Mutating a minibinder against a DUF1320 domain-containing protein

The target is a DUF1320 domain-containing protein from Nitrospirota.

Target sequence: MYITATDICAVIKEAAVIELTDDENTGSANVDFVNSAITQSDGVIDSYLATRYKLPLSLVPDVIKSVAVTLTVYNLYQRSSLEIDEKIKRAYTDAVSLLKDISKGAASLGLEERTTTSADLAESNKTTTDRVFTLDKLKGW

Starting minibinder sequence: SLMEELEEILLEMIEENEVPEEKVESLLSQFKQAYHMHMDDDSDEEDIELFLKVAENLVERANQ

All structures and changes in binding described here are computed predictions, and none has been measured at the bench.

Design 1 makes the binder mutation D40G, which is predicted to boost binding. This loop position has no steady contact with the target as either aspartate or glycine. Elsewhere, binder M13, F31 and M37 gain packing on target V132, F133 and Y48 respectively, although M37 leaves target Y92. The benefit is presumably indirect, perhaps through a more flexible loop. This design becomes the parent sequence, on which further mutations are made.

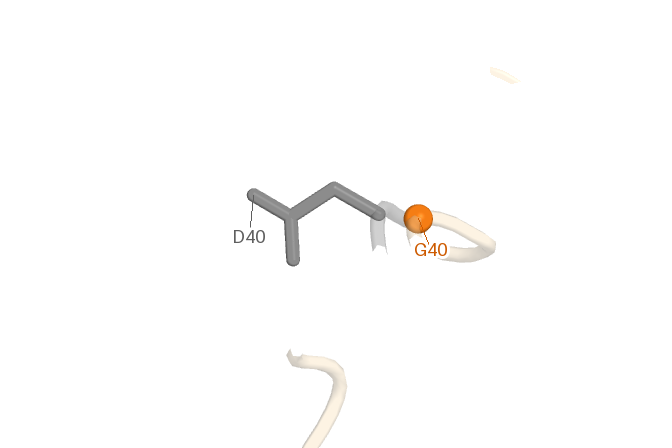
D40G, with the old side chain gray and the new one orange; target residues are blue in close-ups, but none is near enough to appear here. Throughout, dashed lines are the polar contacts of just the one model drawn; the discussion ignores those that don't recur across predictions.

Design 2, L6K/L58K/E60D, is predicted to diminish binding sharply. In the parent sequence, L6 on helix 1 rests against target L138 and L58 on helix 3 against target S47, while E60 has no steady partner. The variant cannot be placed reliably on the target. Charging two interface leucines is a plausible cause, though the three mutations are not separated.

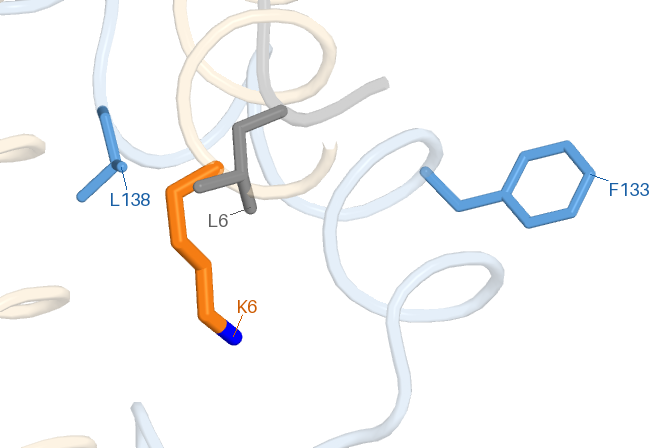
L6K beside target F133 and L138.

With H38Q, design 3, the modelled interaction gets much weaker. Glutamine at this helix 2 position keeps histidine's hydrogen bond to target Y48 and its packing on target Y48 and K100. However, the binder shifts, and its M13 and F31 lose the target's V132/F133 patch. The flat ring may set the binding geometry in a way that a flexible amide cannot.

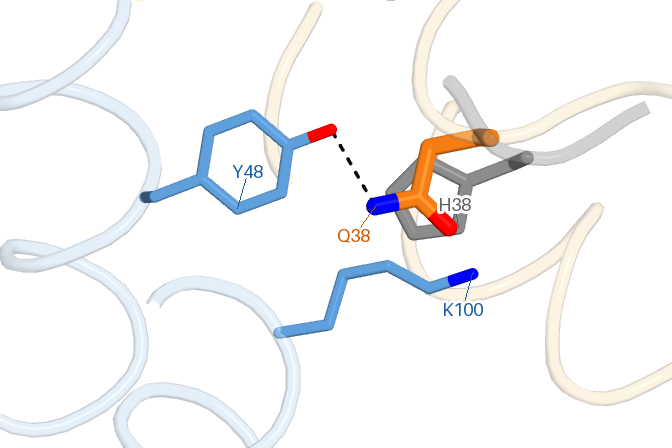
H38Q with target Y48 and K100.

Design 4, E16N/S26G/N57E, underperforms badly in silico, and no dependable binding mode emerges. In the parent sequence, N57 on helix 3 hydrogen-bonds to the backbone of target S47, whereas S26 only grazes target Q40 and E16 has no steady contact. Glutamate lacks asparagine's hydrogen-bond donor, and glycine may destabilize helix 2, so either could contribute.

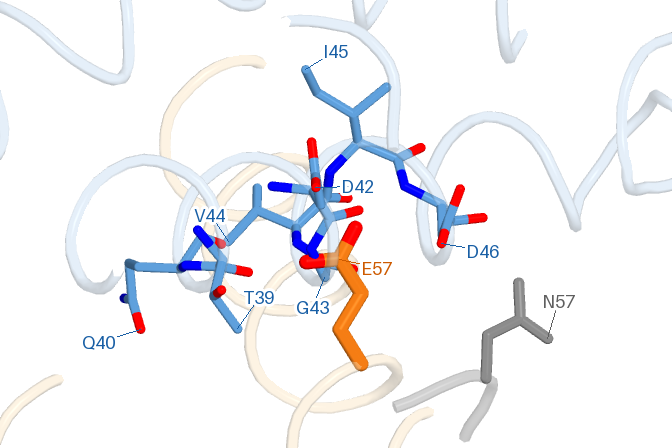
N57E, with the variant laid onto the parent's pose, near target T39 through D46.

Design 5, L6R/E49V/E56Q, is predicted to impair binding. Binder residue 6 moves from target L138 to W141, V49 drops the contact with target L135, and Q56 only brushes target R131, with which E56 forms a salt bridge. Binder I9 and L10 gain packing on target W141, apparently too little to offset the losses. The parent sequence still carries only D40G.

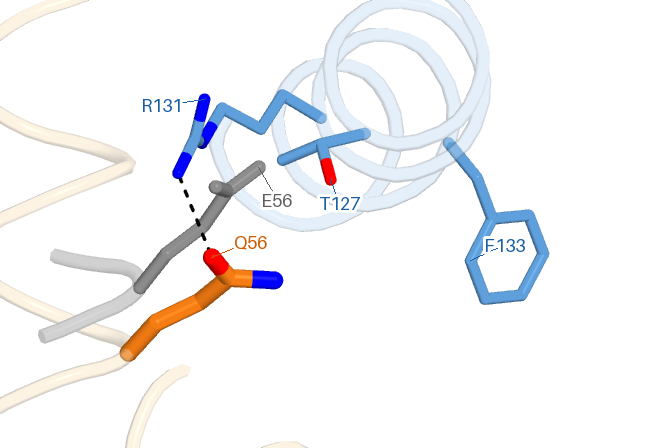
E56Q with target T127, R131 and F133.

Design 6 alters helix 2 with Q30T/Q33E/M37V, and the modelled interaction gets weaker. Binder T30 hydrogen-bonds to target Q40 but gives up packing on target Q40, G43 and V44. Residue 33 trades hydrogen bonds to target Q40, N75 and Y92 for one to Y74. Binder V37 reaches target Y92, T93 and V96, but no longer V44 or Y48. All three positions thus leave target V44 as the binder shifts, which may explain the decline.

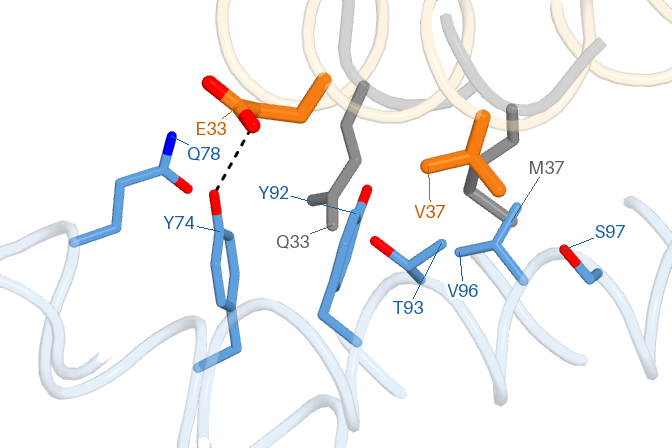
M37V and Q33E, with the old binder laid onto the new pose, among target Y74, Y92, T93 and V96.

Design 7, Q30M alone, is predicted to be damaging. Methionine covers the same target residues as glutamine, Q40, G43 and V44, so the local contacts do not explain the result. The cost may lie farther away: the binder repositions, its L6 leaves target L138, and its M13 leaves target V132 and F133.

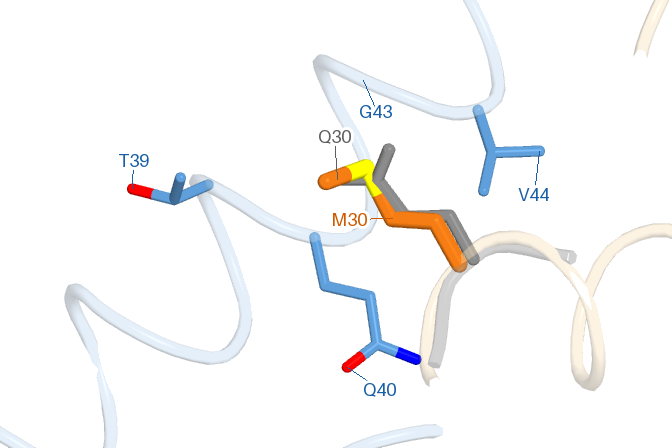
Q30M against target T39, Q40, G43 and V44.

Design 8, M3Y/V54I/A55S, outperforms the parent sequence in silico. On helix 3, I54 keeps valine's packing on target S47 and Y48, while S55 gives up alanine's contact with target F133. Binder position 3 has no steady contact either way. The pose adjusts, bringing binder E5 onto target L138 and moving binder M13 from target V132 and F133 to R131. Isoleucine's extra carbon may fill its site better, but its effect is not isolated. All three mutations are carried forward.

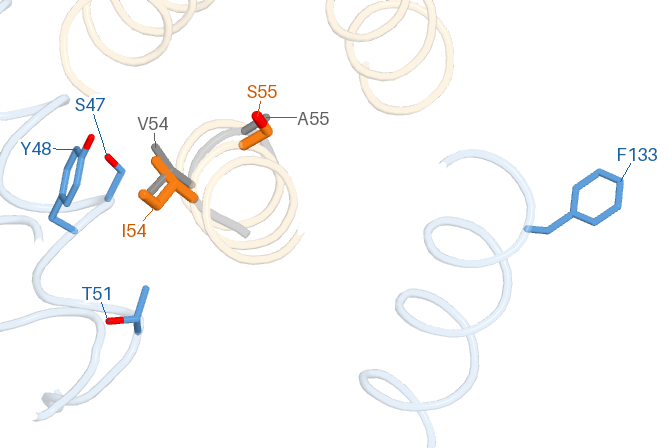
V54I and A55S with target S47, Y48, T51 and F133.

Design 9, L50Y/L58V/R61K, is predicted to impair binding severely and yields no trustworthy complex. All three sites lie on helix 3, where L50 contacts target S103 and K104, L58 contacts target S47, and R61 forms a salt bridge with target D46. Tyrosine adds bulk, valine shortens the reach, and lysine keeps the charge without arginine's broad hydrogen-bonding group. Any of these could spoil the fit.

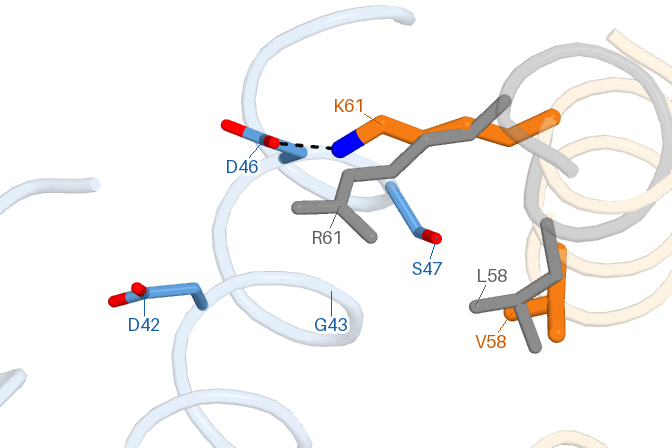
R61K and L58V near target D42, G43, D46 and S47.

For design 10, L2S/S29A/E56K, the modelled interaction gets far weaker. Binder residue 2 remains marginal at target W141, and A29 keeps a backbone hydrogen bond to target Q40 but loses the one made by serine's hydroxyl. The charge reversal at binder position 56 swaps a salt bridge with target R131 for one with D130, and the pose moves. A replacement salt bridge evidently does not guarantee an equivalent interface.

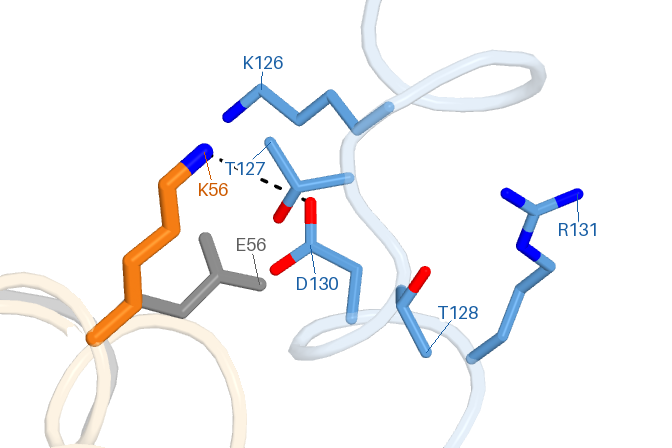
E56K with target K126, T127, T128, D130 and R131.

Design 11, E5L/K53M/I54E, is predicted to be highly damaging, leaving the binder's placement uncertain. In the parent sequence, E5 lies against target L138, K53 skims target T51, and I54 sits on target S47 and Y48. A carboxylate in that last packing site would be costly to shield from water, making I54E the likeliest cause, though an unproven one.

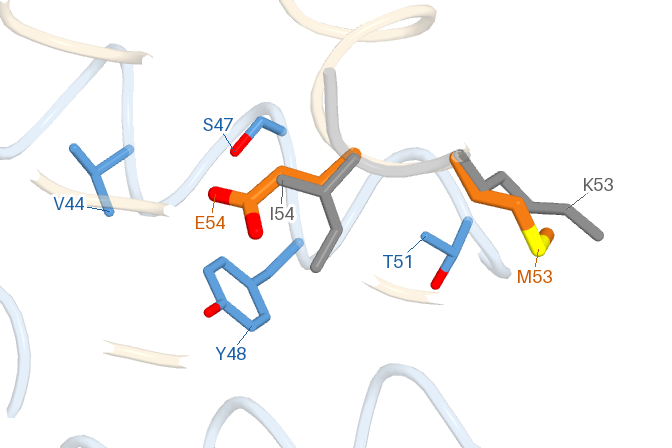
I54E and K53M, with the variant laid onto the parent's pose, beside target V44, S47, Y48 and T51.

Design 12, Q30M/L50Q/K53E, is predicted to improve binding. Binder M30 retains the contacts with target Q40, G43 and V44. Binder Q50 largely withdraws from target S103 and K104, while binder E53 settles onto target T51. Binder I9, M37 and H38 also gain packing on target L138, L71 and Y48 respectively. Since Q30M alone underperforms in design 7, either its value depends on the surrounding sequence or the other two mutations outweigh it. This design becomes the parent sequence.

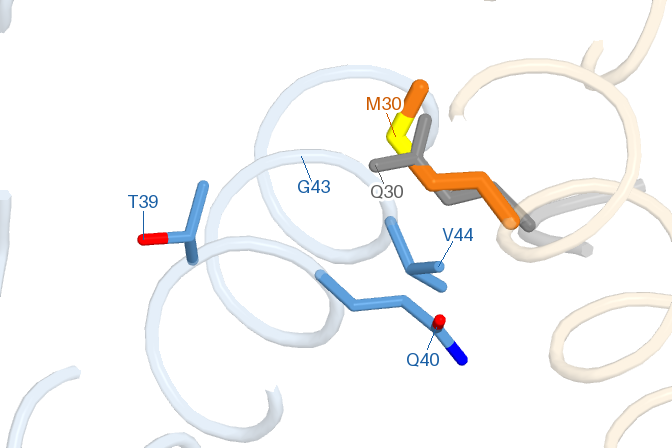
Q30M with target T39, Q40, G43 and V44.

Design 13, E12D/M30Q/I54V, underperforms in silico. On helix 1, the shorter D12 loses glutamate's salt bridge to target K137. Binder V54 keeps target Y48 but no longer reaches S47, and binder Q30 touches the same residues as methionine. Lost reach at positions 12 and 54 is a reasonable explanation, and the contribution of position 30 remains unresolved.

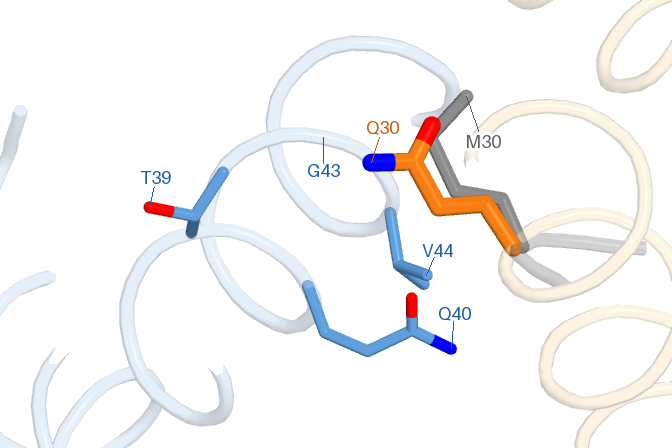
M30Q beside target T39, Q40, G43 and V44.

Design 14, E12Q/E49N/R61L, is predicted to diminish binding greatly. Binder Q12 loses the salt bridge to target K137. Binder L61 lies against target D46 and S47 but cannot pair with the aspartate's charge, and binder N49 drops faint contacts with target R131 and L135. The pose shifts, and binder M37 leaves target L71 and Y92. The charge pairs may help hold the helices in register.

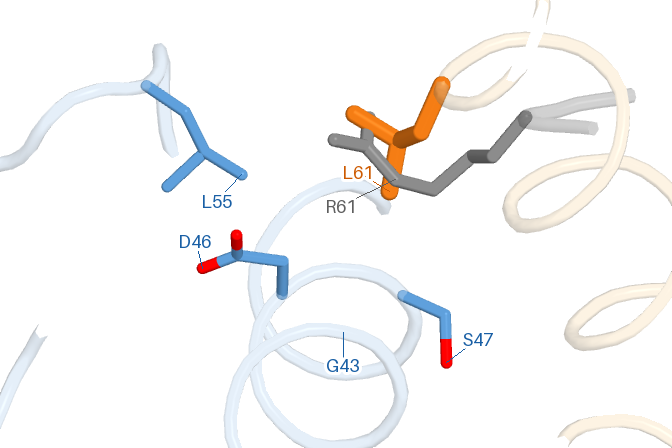
R61L with target G43, D46, S47 and L55.

With L2I/I9L/Q33H, design 15, the modelled interaction weakens. Helix 1 stays engaged: I2 touches target L138 as well as W141, and residue 9 moves from target T134 and L138 to F133 and K137. On helix 2, H33 only grazes target Q40, V44 and N75, losing glutamine's hydrogen bonds to Q40 and N75. That loss may matter most, although new hydrogen bonds appear elsewhere.

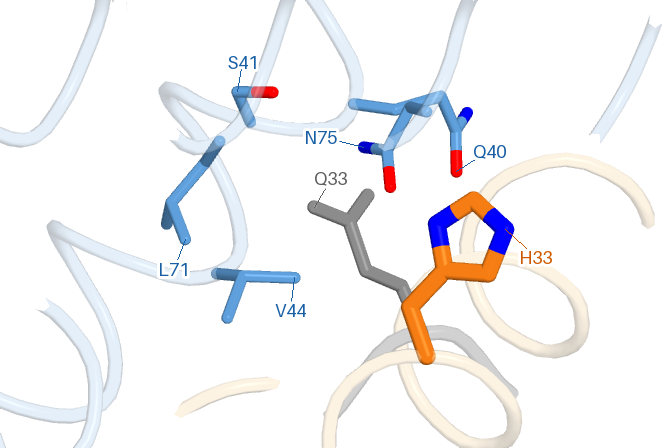
Q33H among target Q40, S41, V44, L71 and N75.

Design 16, S29F, is predicted to be strongly damaging. Phenylalanine on helix 2 presses against target Q40, which serine only brushes in the parent sequence. Meanwhile, binder Q33 loses its hydrogen bond to that same residue, and binder M37 loses target L71 and Y92. The bulky ring seems to make its own contact at the expense of those farther along the helix.

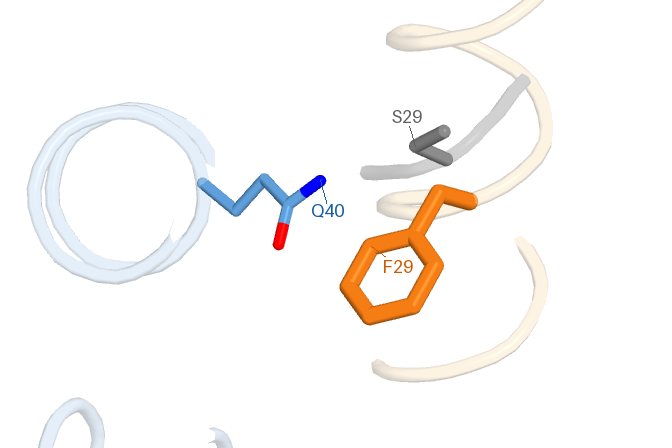
S29F next to target Q40.

Design 17, D44T, is predicted to be tolerated, with essentially no change in binding. This loop aspartate has only a glancing contact with target W141, and threonine has no steady one, so the position probably contributes little. The mutation is not carried forward.

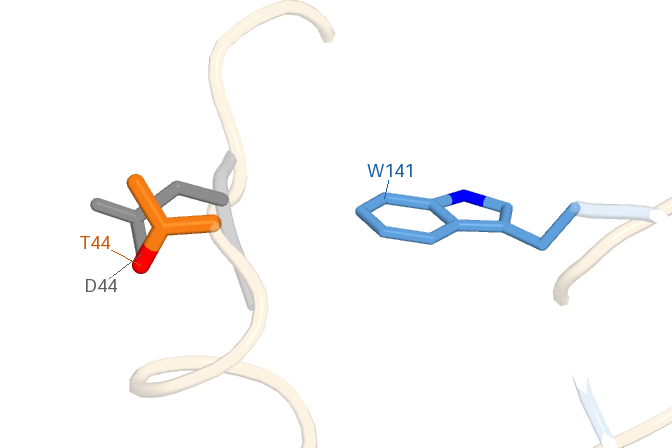
D44T near target W141.

Design 18, E5D/L6Q/I54Y, underperforms by a wide margin in silico and has no reliable bound arrangement. In the parent sequence, E5 contacts target L138, L6 lightly touches it, and I54 rests on target S47 and Y48. Tyrosine may be too large for a site that accepts valine and isoleucine, and a polar residue at position 6 may also unsettle helix 1.

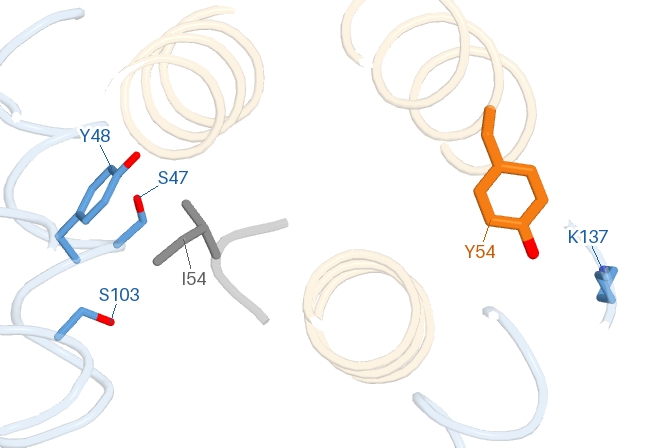
I54Y, with the variant laid onto the parent's pose, alongside target S47, Y48, S103 and K137.

Design 19, L52F, is predicted to impair binding. Leucine on helix 3 lies against target T134, whereas phenylalanine meets target R131 instead. Binder E5 and I9 both lose target L138, suggesting that the larger ring disturbs how this target segment sits against helix 1.

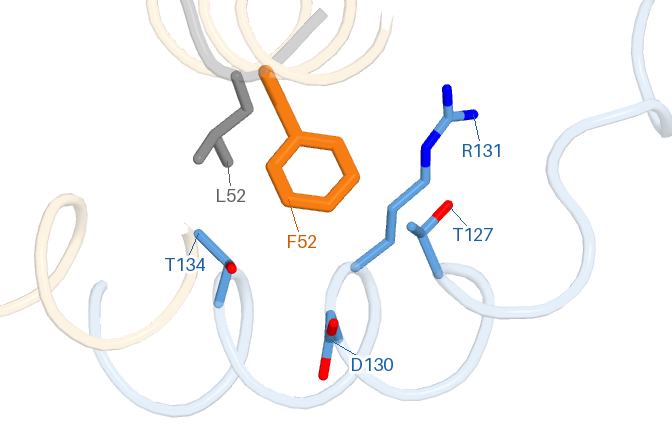
L52F with target T127, D130, R131 and T134.

The best design overall is design 12, which carries M3Y/Q30M/D40G/L50Q/K53E/V54I/A55S. It far outperforms the starting sequence in silico, and its interface is predicted with confidence.

Final sequence: SLYEELEEILLEMIEENEVPEEKVESLLSMFKQAYHMHMGDDSDEEDIEQFLEISENLVERANQ

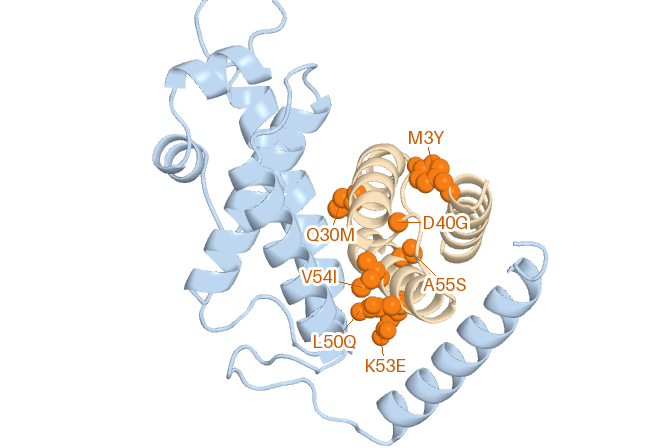
The whole final complex, with the target pale blue, the binder pale orange and side chains that differ from the start as orange spheres.

Against this target, the predictions favor a binder whose helix 2 combines packing with well-placed hydrogen bonds. Binder M37 supplies a long hydrophobic side chain to target V44, Y48, L71, Y92 and V96, and binder Q33 offers an amide to target Q40 and N75. At binder position 38, facing target Y48 and K100, histidine is strongly preferred to glutamine. Position 30 covers target Q40, G43 and V44 with either methionine or glutamine, and position 29 is best kept small.

On helix 3, the favored designs have a medium-sized aliphatic residue at position 54 for target S47 and Y48, with asparagine at 57 and leucine at 58 also meeting target S47. Binder E53 lies on target T51, and binder R61 pairs with target D46. The target's C-terminal stretch takes mostly aliphatic packing from binder L2, I9, I48 and L52, plus a salt bridge from binder E12 to target K137. Many of these preferences are inferred from combined mutations.

The predictions argue most directly against phenylalanine at binder positions 29 and 52 and glutamine at 38, and they favor glycine over aspartate at loop position 40. More tentatively, they discourage charge at positions 6, 54 and 58, an aromatic ring at 54, and shortening or neutralizing the salt-bridging side chains at 12 and 61.